# Fitting a nanobody to a charged helical face of uL29

This site on the bacterial large ribosomal subunit protein uL29 posed an awkward chemical problem: a small hydrophobic patch surrounded by both acidic and basic side chains. Covering such a patch pulls water away from the neighbouring charges, which is costly unless they find new partners.

Target sequence: MKNYELREMDIAELKLQLQELNRTMFNLRYQKITNRLENNLRIRDVRREIARVNTIITEKTKSVERKA

Starting nanobody: EVQLVESGGGQVETGGSLRLSCQASGSEFWRLILAWFRQRPGKEREFVATIIVSDSLTTYGSSVKGRFTISRDNAKSTVYLQMNSLKPEDTAVYYCYAERGRTESWGQGTQVTVSS

Backbone model:
């Protein structure tokens, strides 16, 4: 998902996105432990997406503090 | 768009307590970031406290941390500011603020006066 699409989401939508990404990460880690994961880059890509979503959540929270 | 109505302001002695309320309508409450700001006489509006309604994550301004508590009641679509150990420098107009995505709203403000 592109950064501009994430920035248009409200905080509740962003948290649902994190929940889905964490579920995906759990499934990928299970596939790796059972030697069924064919593409290890998927774990890296999902980890990077989780970081992006968390960064945007932090940006929204900090921007509220600055609205004065 | 979100509509905000503050209440609970008034006059109280130093060391006293007040609870402010802000009722939100016009948007789904659980999707909101809500905050309190205040404007002291002759000063710019300043941040007091914020809450992410969906998970109750809270943040406070340094001048009120430990004395003020932000909370919410989802059933009433209301956020509260419990103000304890009040000081004369807490005298201000307190404003409720709401954000959803890129949309923001401000309440009308409620006066809090703390006397010596």
């Amino acid at each position: 998902m592109k950064n501009y699409e994430l920035r248009e989401m409200d905080i509740a939508e962003l948290k649902l996105q994190l929940q889905e990404l964490n579920r995906t990460m759990f499934n990928l880690r299970y596939q790796k432990i059972t030697n069924r994961l064919e593409n290890n880059l998927r774990i890296r890509d999902v980890r990077r997406e989780i970081a992006r979503v968390n960064t945007i959540i932090t940006e929204k929270t900090k921007s509220v503090e600055r609205k004065a | 768009e979100v509509q905000l109505v503050e209440s609970g302001g008034g006059q109280v002695e130093t060391g006293g307590s007040l609870r402010l309320s802000c009722q939100a309508s016009g948007s789904e409450f659980w999707r909101l970031i809500l905050a309190w700001f205040r404007q002291r006489p002759g000063k710019e509006r300043e941040f007091v406290a914020t809450i992410i309604v969906s998970d109750s994550l809270t943040t406070y301004g340094s001048s009120v941390k430990g004395r003020f508590t932000i909370s919410r009641d989802n059933a009433k679509s209301t956020v509260y500011l419990q103000m304890n150990s009040l000081k004369p420098e807490d005298t201000a107009v307190y404003y409720c603020y709401a954000e959803r995505g890129r949309t923001e709203s401000w309440g009308q403000g409620t006066q809090v006066t703390v006397s010596s």

Numbering is sequential along each chain and follows no antibody scheme. Every verdict on binding came from a computed assessment of a predicted structure, and nothing was measured.

In the starting model, binder I33, I52 and Y97 covered the patch formed by target I11 and V64. Binder arginines faced the acidic target residues E8, D10 and E13, while binder D55 and E104 paired with target K15 and K67. A script chose each round's replacements and applied them to the baseline, meaning the best design so far.

## Round 1: T50D, G101L, R102I

Binder T50 in CDR2 grazed target V64. In CDR3, G101 lay lightly against target E8, M9, D10 and K60, and R102 formed a salt bridge with E8. Swapped into the baseline, these replacements severely impaired predicted binding and were discarded.

No reliable pose emerged. Losing the salt bridge or putting an acid beside a valine could each have been costly.

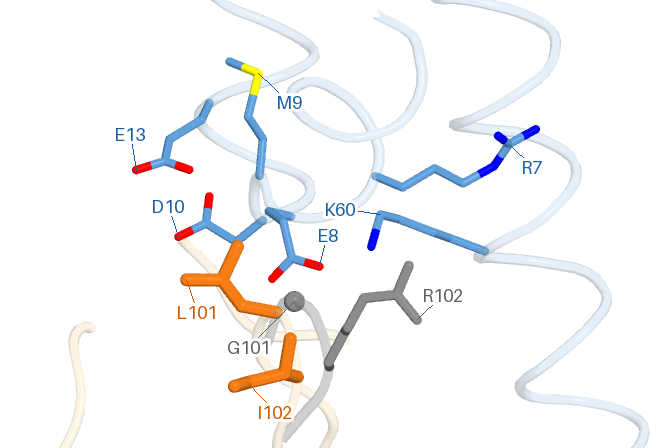
G101L and R102I overlaid on the earlier pose near target E8, D10 and K60, with old side chains gray, new ones orange and target residues blue. The close-ups each come from a single predicted structure, whose polar contacts are dashed; the text counts only contacts that most of the models share.

## Round 2: L32F, I33V, R100D

In CDR1, L32 had no steady contact, while I33 rested on target I11 and V64. CDR3's R100 paired with target D10. Predicted affinity fell sharply, and the baseline stayed.

The variant could not be placed confidently. Aspartate would probably repel target D10, and valine would cover less of the hydrophobic patch.

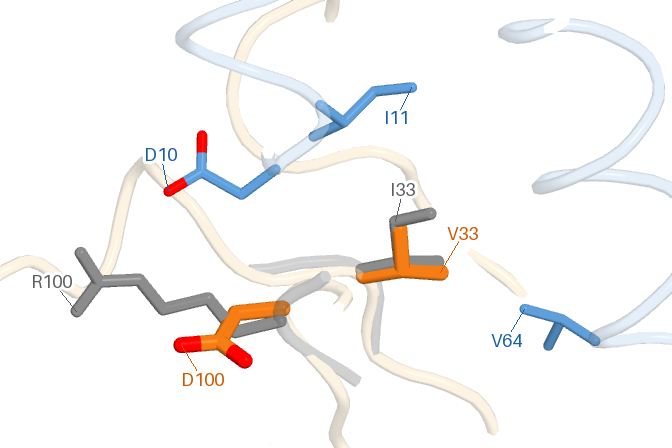
I33V and R100D overlaid on the earlier pose, with target D10, I11 and V64.

## Round 3: R31S, G101A

CDR1's R31 lay against target A12 and bridged to D10 and E13, while binder G101 only brushed the surface. With these replacements, engagement was expected to be far weaker, so neither was kept.

The binding geometry was uncertain. I suspected the lost charge, since serine cannot replace arginine's salt bridges, but the pair was tested together.

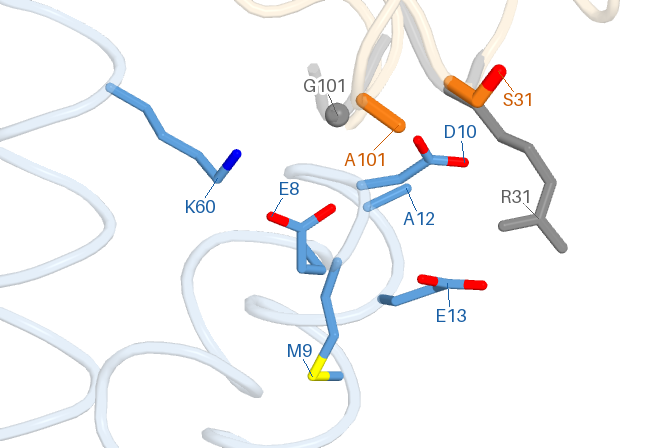
R31S and G101A with target E8, D10, A12 and E13.

## Round 4: A35G, S54D

A35 in CDR1 skimmed target V64, and S54 in CDR2 skimmed target K15. The prediction was that this pair weakened binding, and the baseline stood.

Aspartate near lysine looked attractive on paper, but no dependable pose supported a pairing. Glycine may have loosened the binder's strand; the contacts did not settle it.

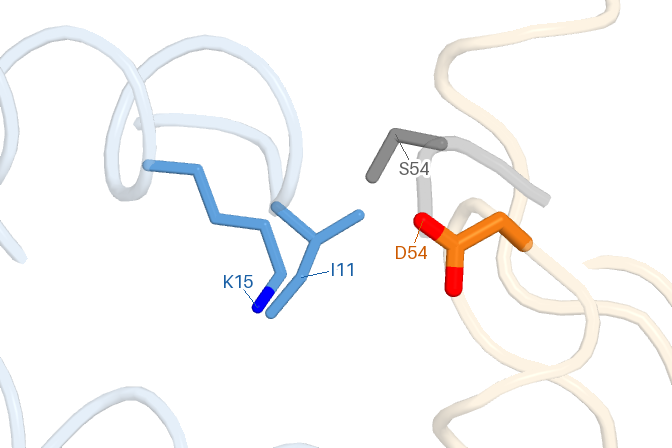
S54D overlaid on the earlier pose beside target I11 and K15.

## Round 5: W30Y, E104D

CDR1's W30 sat on target A12, and CDR3's E104 both lay against and paired with target K67. The computed outcome was an improvement, making this the new baseline.

Y30 still covered target A12, D104 kept the salt bridge, and binder E99 gained packing against target V64. Smaller side chains with similar chemistry may have let CDR3 settle closer, though neither replacement could be credited alone.

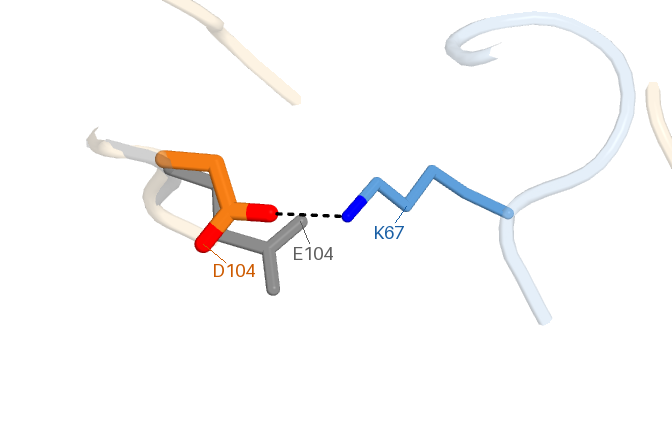
E104D beside target K67.

## Round 6: L32R, Y97F

Binder L32 now grazed target I11, while Y97, at the base of CDR3, pressed against target V64 and K67. Introduced into the baseline, the pair greatly impaired modelled binding and was dropped.

There was no trustworthy pose to inspect. Arginine might have disturbed CDR1, or the tyrosine hydroxyl might have mattered.

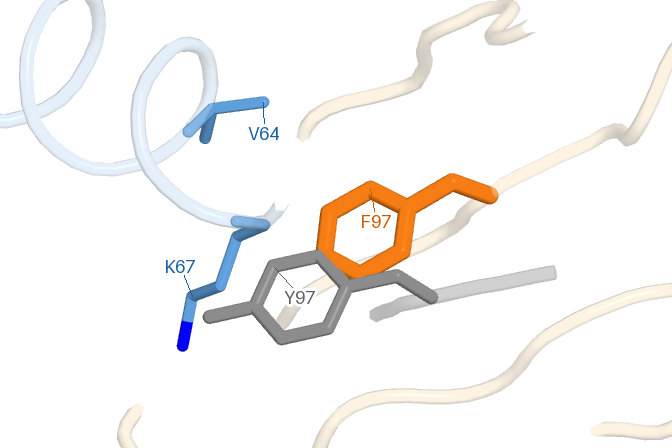
Y97F with target V64 and K67.

## Round 7: L32F, T59E, Y97F

Binder L32 and Y97 again started beside the hydrophobic patch, and CDR2's T59 rested against target E65. Predicted affinity worsened greatly, leaving the baseline in place.

No convincing complex formed in the model. Glutamate facing target E65 suggested repulsion, although L32F and Y97F had each appeared in an earlier loss.

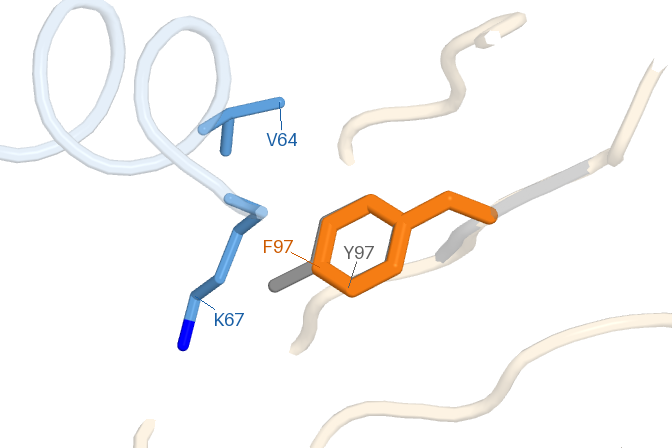
Y97F beside target V64 and K67.

## Round 8: G101A, D104E

Binder G101 made a backbone hydrogen bond to target K60, and D104 paired with target K67. With both replacements, engagement was expected to be roughly preserved, and the baseline was retained.

A101 packed against target D10 and E104 kept the salt bridge, but binder E99 and W106 lost their packing on target V64 and K67, respectively. Gains and losses may have cancelled. Alanine's tolerance here also pointed toward R31S as the problem in round 3.

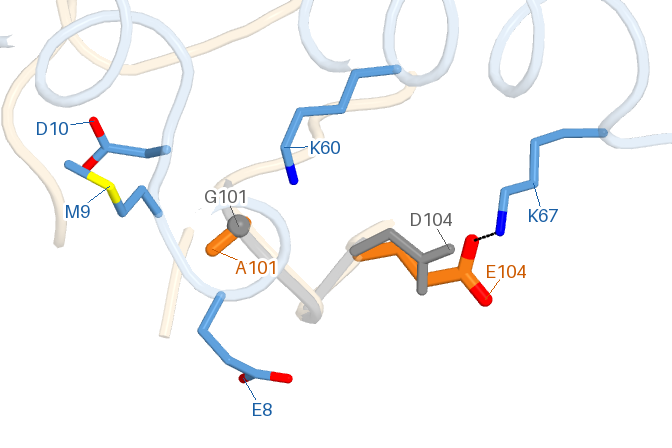
G101A and D104E with target D10, K60 and K67.

## Round 9: R31E, E99G

Binder R31 bridged to target D10 and E13, while CDR3's E99 paired with target K60 and touched V64. The prediction was much weaker binding, so both were rejected.

The pose was unresolved, but the likely chemistry was simple: one replacement set an acid against acids, and the other removed a lysine's partner.

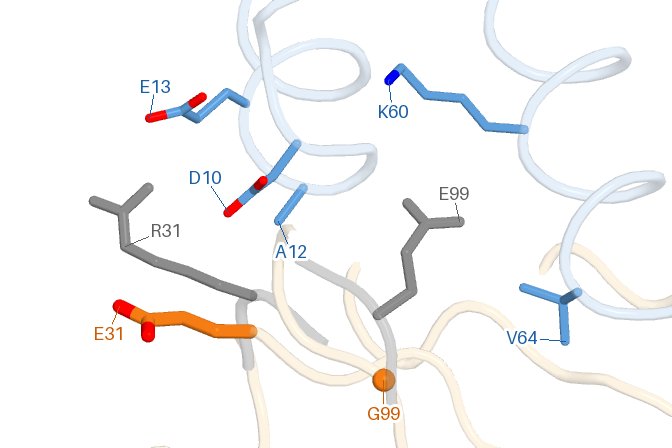
R31E and E99G with target D10, E13, K60 and V64.

## Round 10: Y97I, R100I

Binder Y97 spanned target V64 and K67, and R100 paired with target D10. The computed outcome was a large loss, and the baseline held.

No pose was credible. Isoleucine offers neither tyrosine's reach nor arginine's charge, so both sites may have suffered.

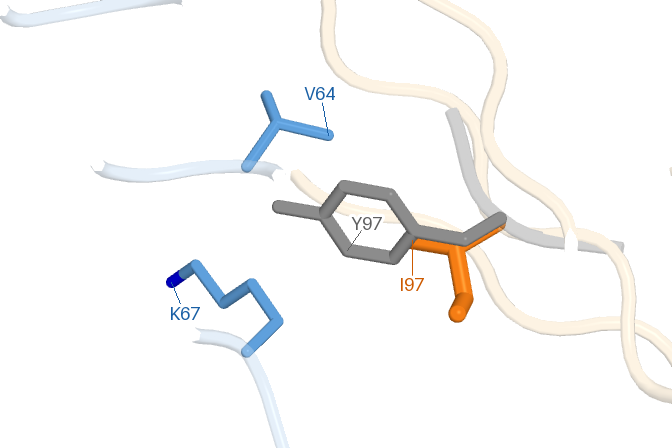
Y97I overlaid on the earlier pose near target V64 and K67.

## Round 11: I33P, E99D, G101E

Binder I33 covered target I11 and V64, while E99 and G101 both held target K60. Placed in the baseline, these replacements badly impaired predicted binding and were set aside.

Without a reliable pose, several explanations remained. Proline could distort the backbone, aspartate could fall short of target K60, and glutamate could be repelled by target E8 and D10.

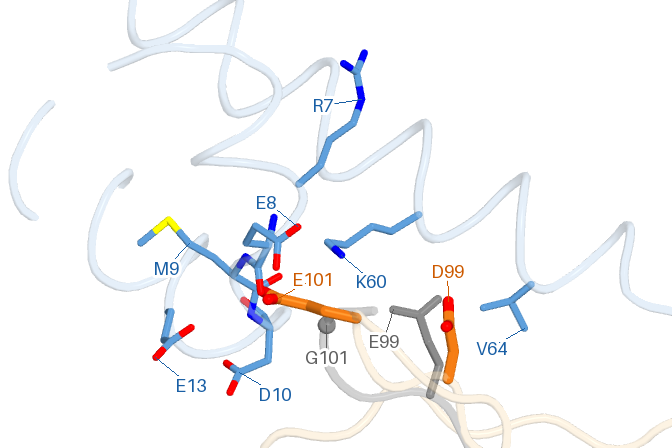
E99D and G101E overlaid on the earlier pose, with target E8, D10, K60 and V64.

## Round 12: I33W, I52H, T59K

Binder I33 and CDR2's I52 shared target I11, and T59 lay against target E65. Modelled affinity dropped steeply, so nothing carried forward.

The variant found no clear placement. Any attraction between the new lysine and target E65 may have been outweighed by bulk and polarity over the hydrophobic patch.

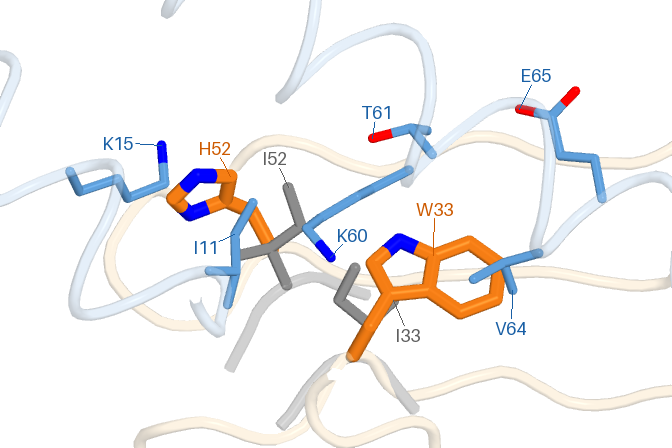
I33W and I52H overlaid on the earlier pose, with target I11, K15 and V64.

## Round 13: Y30W, I52L, E99D

Binder Y30 touched target A12, I52 touched target I11, and E99 reached target K60 and V64. With this set, engagement was expected to be severely impaired, and the baseline remained.

New contacts could not be assigned. Tryptophan had supported a pose in the starting design, so I suspected leucine's different branching or aspartate's shorter reach.

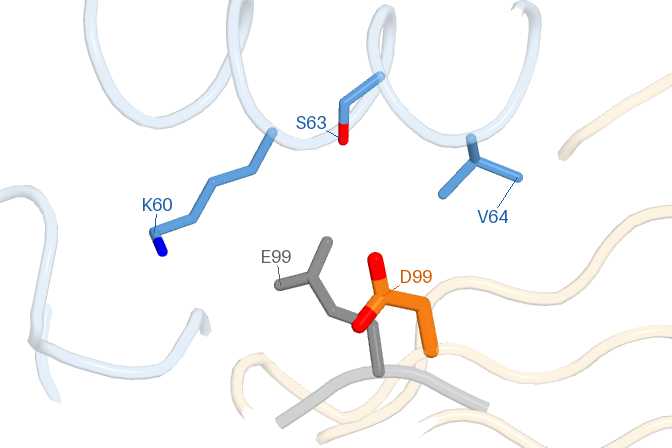
E99D with target K60, S63 and V64.

## Round 14: D55N, D104E

CDR2's D55 formed a salt bridge with target K15, as binder D104 did with target K67. The prediction was weaker binding, and the pair was discarded.

N55 only grazed target K15. E104 kept its bridge and packed against target K67, while binder E99 lost its packing on target V64. Since D104E had been tolerated in round 8, neutralizing D55 was the likelier cause.

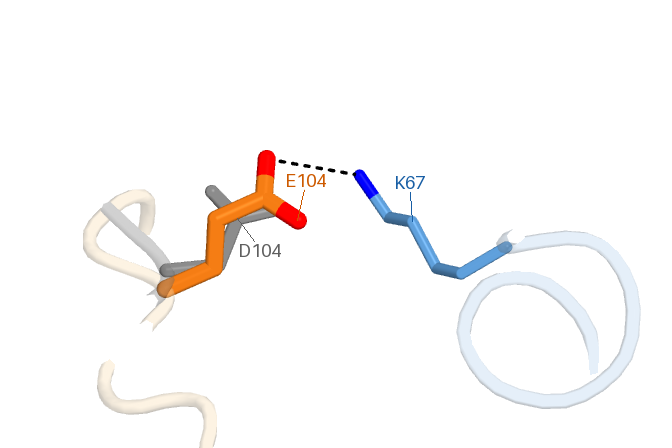
D104E beside target K67.

## Round 15: T59S, Y97I

Binder T59 leaned on target E65, and Y97 on target V64 and K67. The computed outcome was a loss, leaving the baseline unchanged.

S59 hydrogen-bonded to target E65, and binder F37 and D104 gained packing on target E65 and K67, respectively. I97, however, retained only target K67. The extra contacts at the rim apparently failed to repay reduced coverage of target V64.

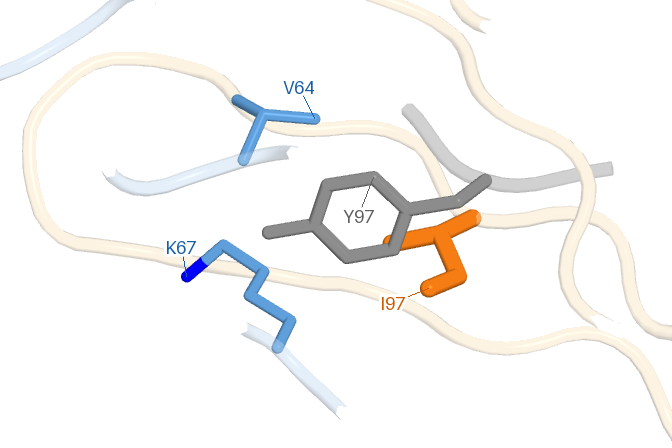
Y97I with target V64 and K67.

## Round 16: E28D, S54W, G101H

CDR1's E28 had no steady contact, S54 brushed target I11 and K15, and G101 made its backbone hydrogen bond to target K60. Swapped into the baseline, the set boosted predicted binding and was carried forward.

W54 lay across target A12, K15 and L16. H101 packed against target E8 and D10 and hydrogen-bonded to the E8 backbone, while D28 still made no steady contact. Binder R100 and R102 lost packing but kept their salt bridges. The new rings plausibly filled underused space, although their contributions were not separated.

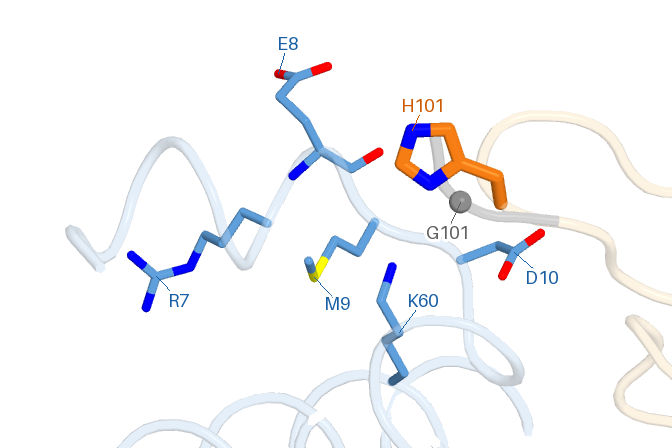
G101H with target R7, E8, M9, D10 and K60.

## Round 17: I33V, R100P

Binder I33 still covered target I11 and V64, and R100 still paired with target D10. Predicted affinity worsened sharply, and both were dropped.

No dependable pose remained. As in round 2, the likely costs were thinner hydrophobic packing and a lost salt bridge, with proline perhaps also bending CDR3.

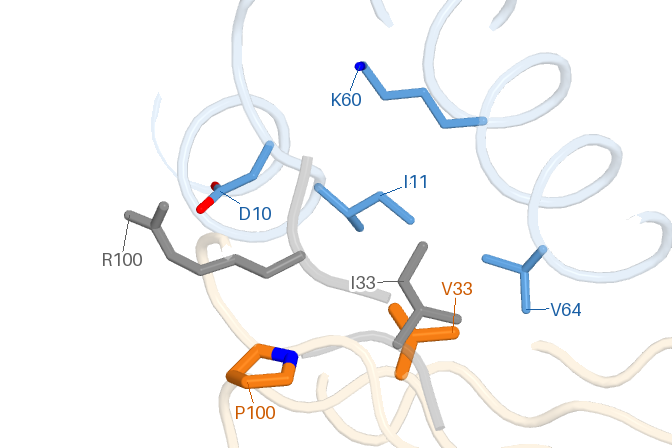
I33V and R100P with target D10, I11 and V64.

## Round 18: R31W, I33L, Y97D

Binder R31 paired with target D10 and E13, while I33 and Y97 met over target V64. With these replacements, engagement was expected to be far poorer, so the baseline stayed.

The model gave no firm placement. Removing a complementary charge while reshaping the hydrophobic centre and adding an acid there probably disrupted too much.

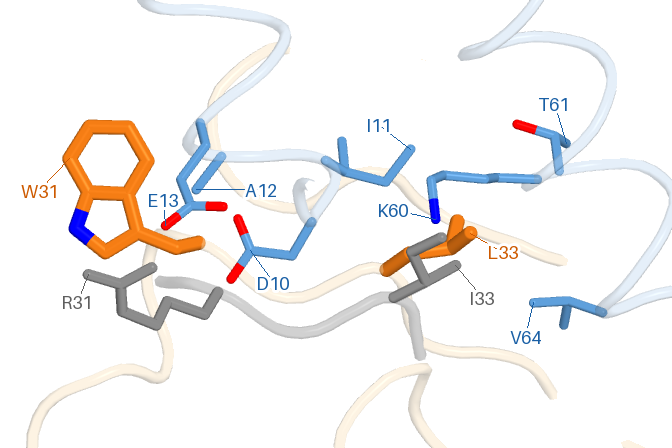
R31W and I33L with target D10, I11, E13 and V64.

## Round 19: L57V, R102K

CDR2's L57 made glancing contact with target K15, and binder R102 paired with target E8. The prediction was stronger binding, and both were kept.

V57 still only grazed target K15, and K102 preserved the salt bridge. These contacts did not explain the gain.

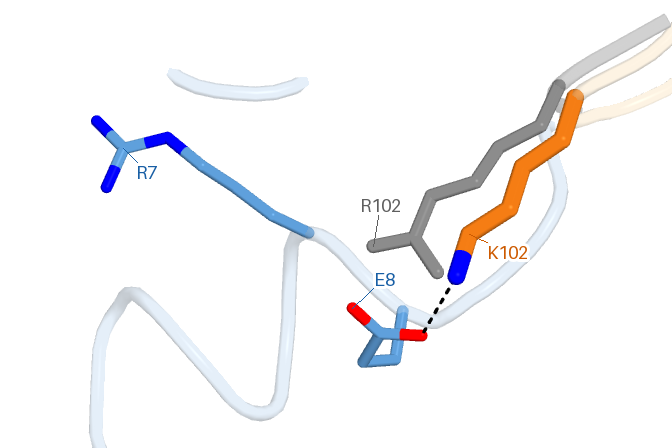
R102K beside target R7 and E8.

## What the target wanted

The best design came from round 19: EVQLVESGGGQVETGGSLRLSCQASGSDFYRLILAWFRQRPGKEREFVATIIVWDSVTTYGSSVKGRFTISRDNAKSTVYLQMNSLKPEDTAVYYCYAERHKTDSWGQGTQVTVSS

It carried E28D, W30Y, S54W, L57V, G101H, R102K and E104D. Its predicted binding was far better than the starting design's, with moderate confidence in the modelled interface.

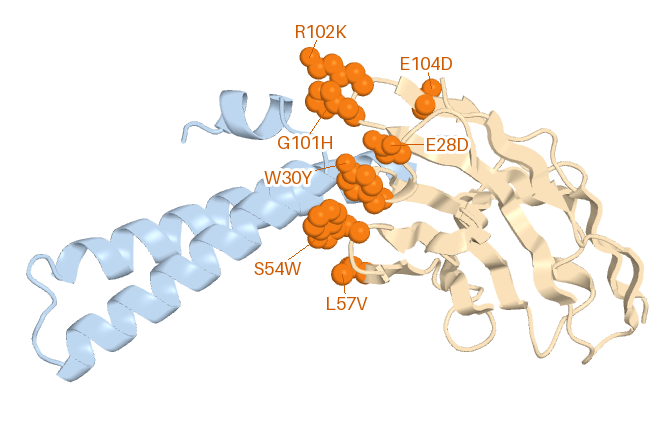
The final complex, with the target pale blue, the binder pale orange and side chains that differ from the start as orange spheres.

Every round combined replacements, so preferences at single positions remained inferences. At the centre, the predictions favored binder I33, I52 and Y97 over target I11 and V64, with E99 also reaching V64. Framework aromatics supported the edge, with binder F37 and W106 against target K67 and binder F47 against target E65, where T59 added a hydrogen bond.

Around that centre, they favored matched charges: binder R31, R100 and K102 toward target D10 and E8, and binder D55 and D104 toward target K15 and K67. Rings suited the rim, with binder Y30 and W54 near target A12 and binder H101 along target E8 to D10.

The predictions argued against neutralizing or reversing those charges, placing acids opposite acids, and putting proline at contact positions. Even conservative changes in the centre looked risky, since every variant that altered binder I33, I52 or Y97 was predicted to bind less well.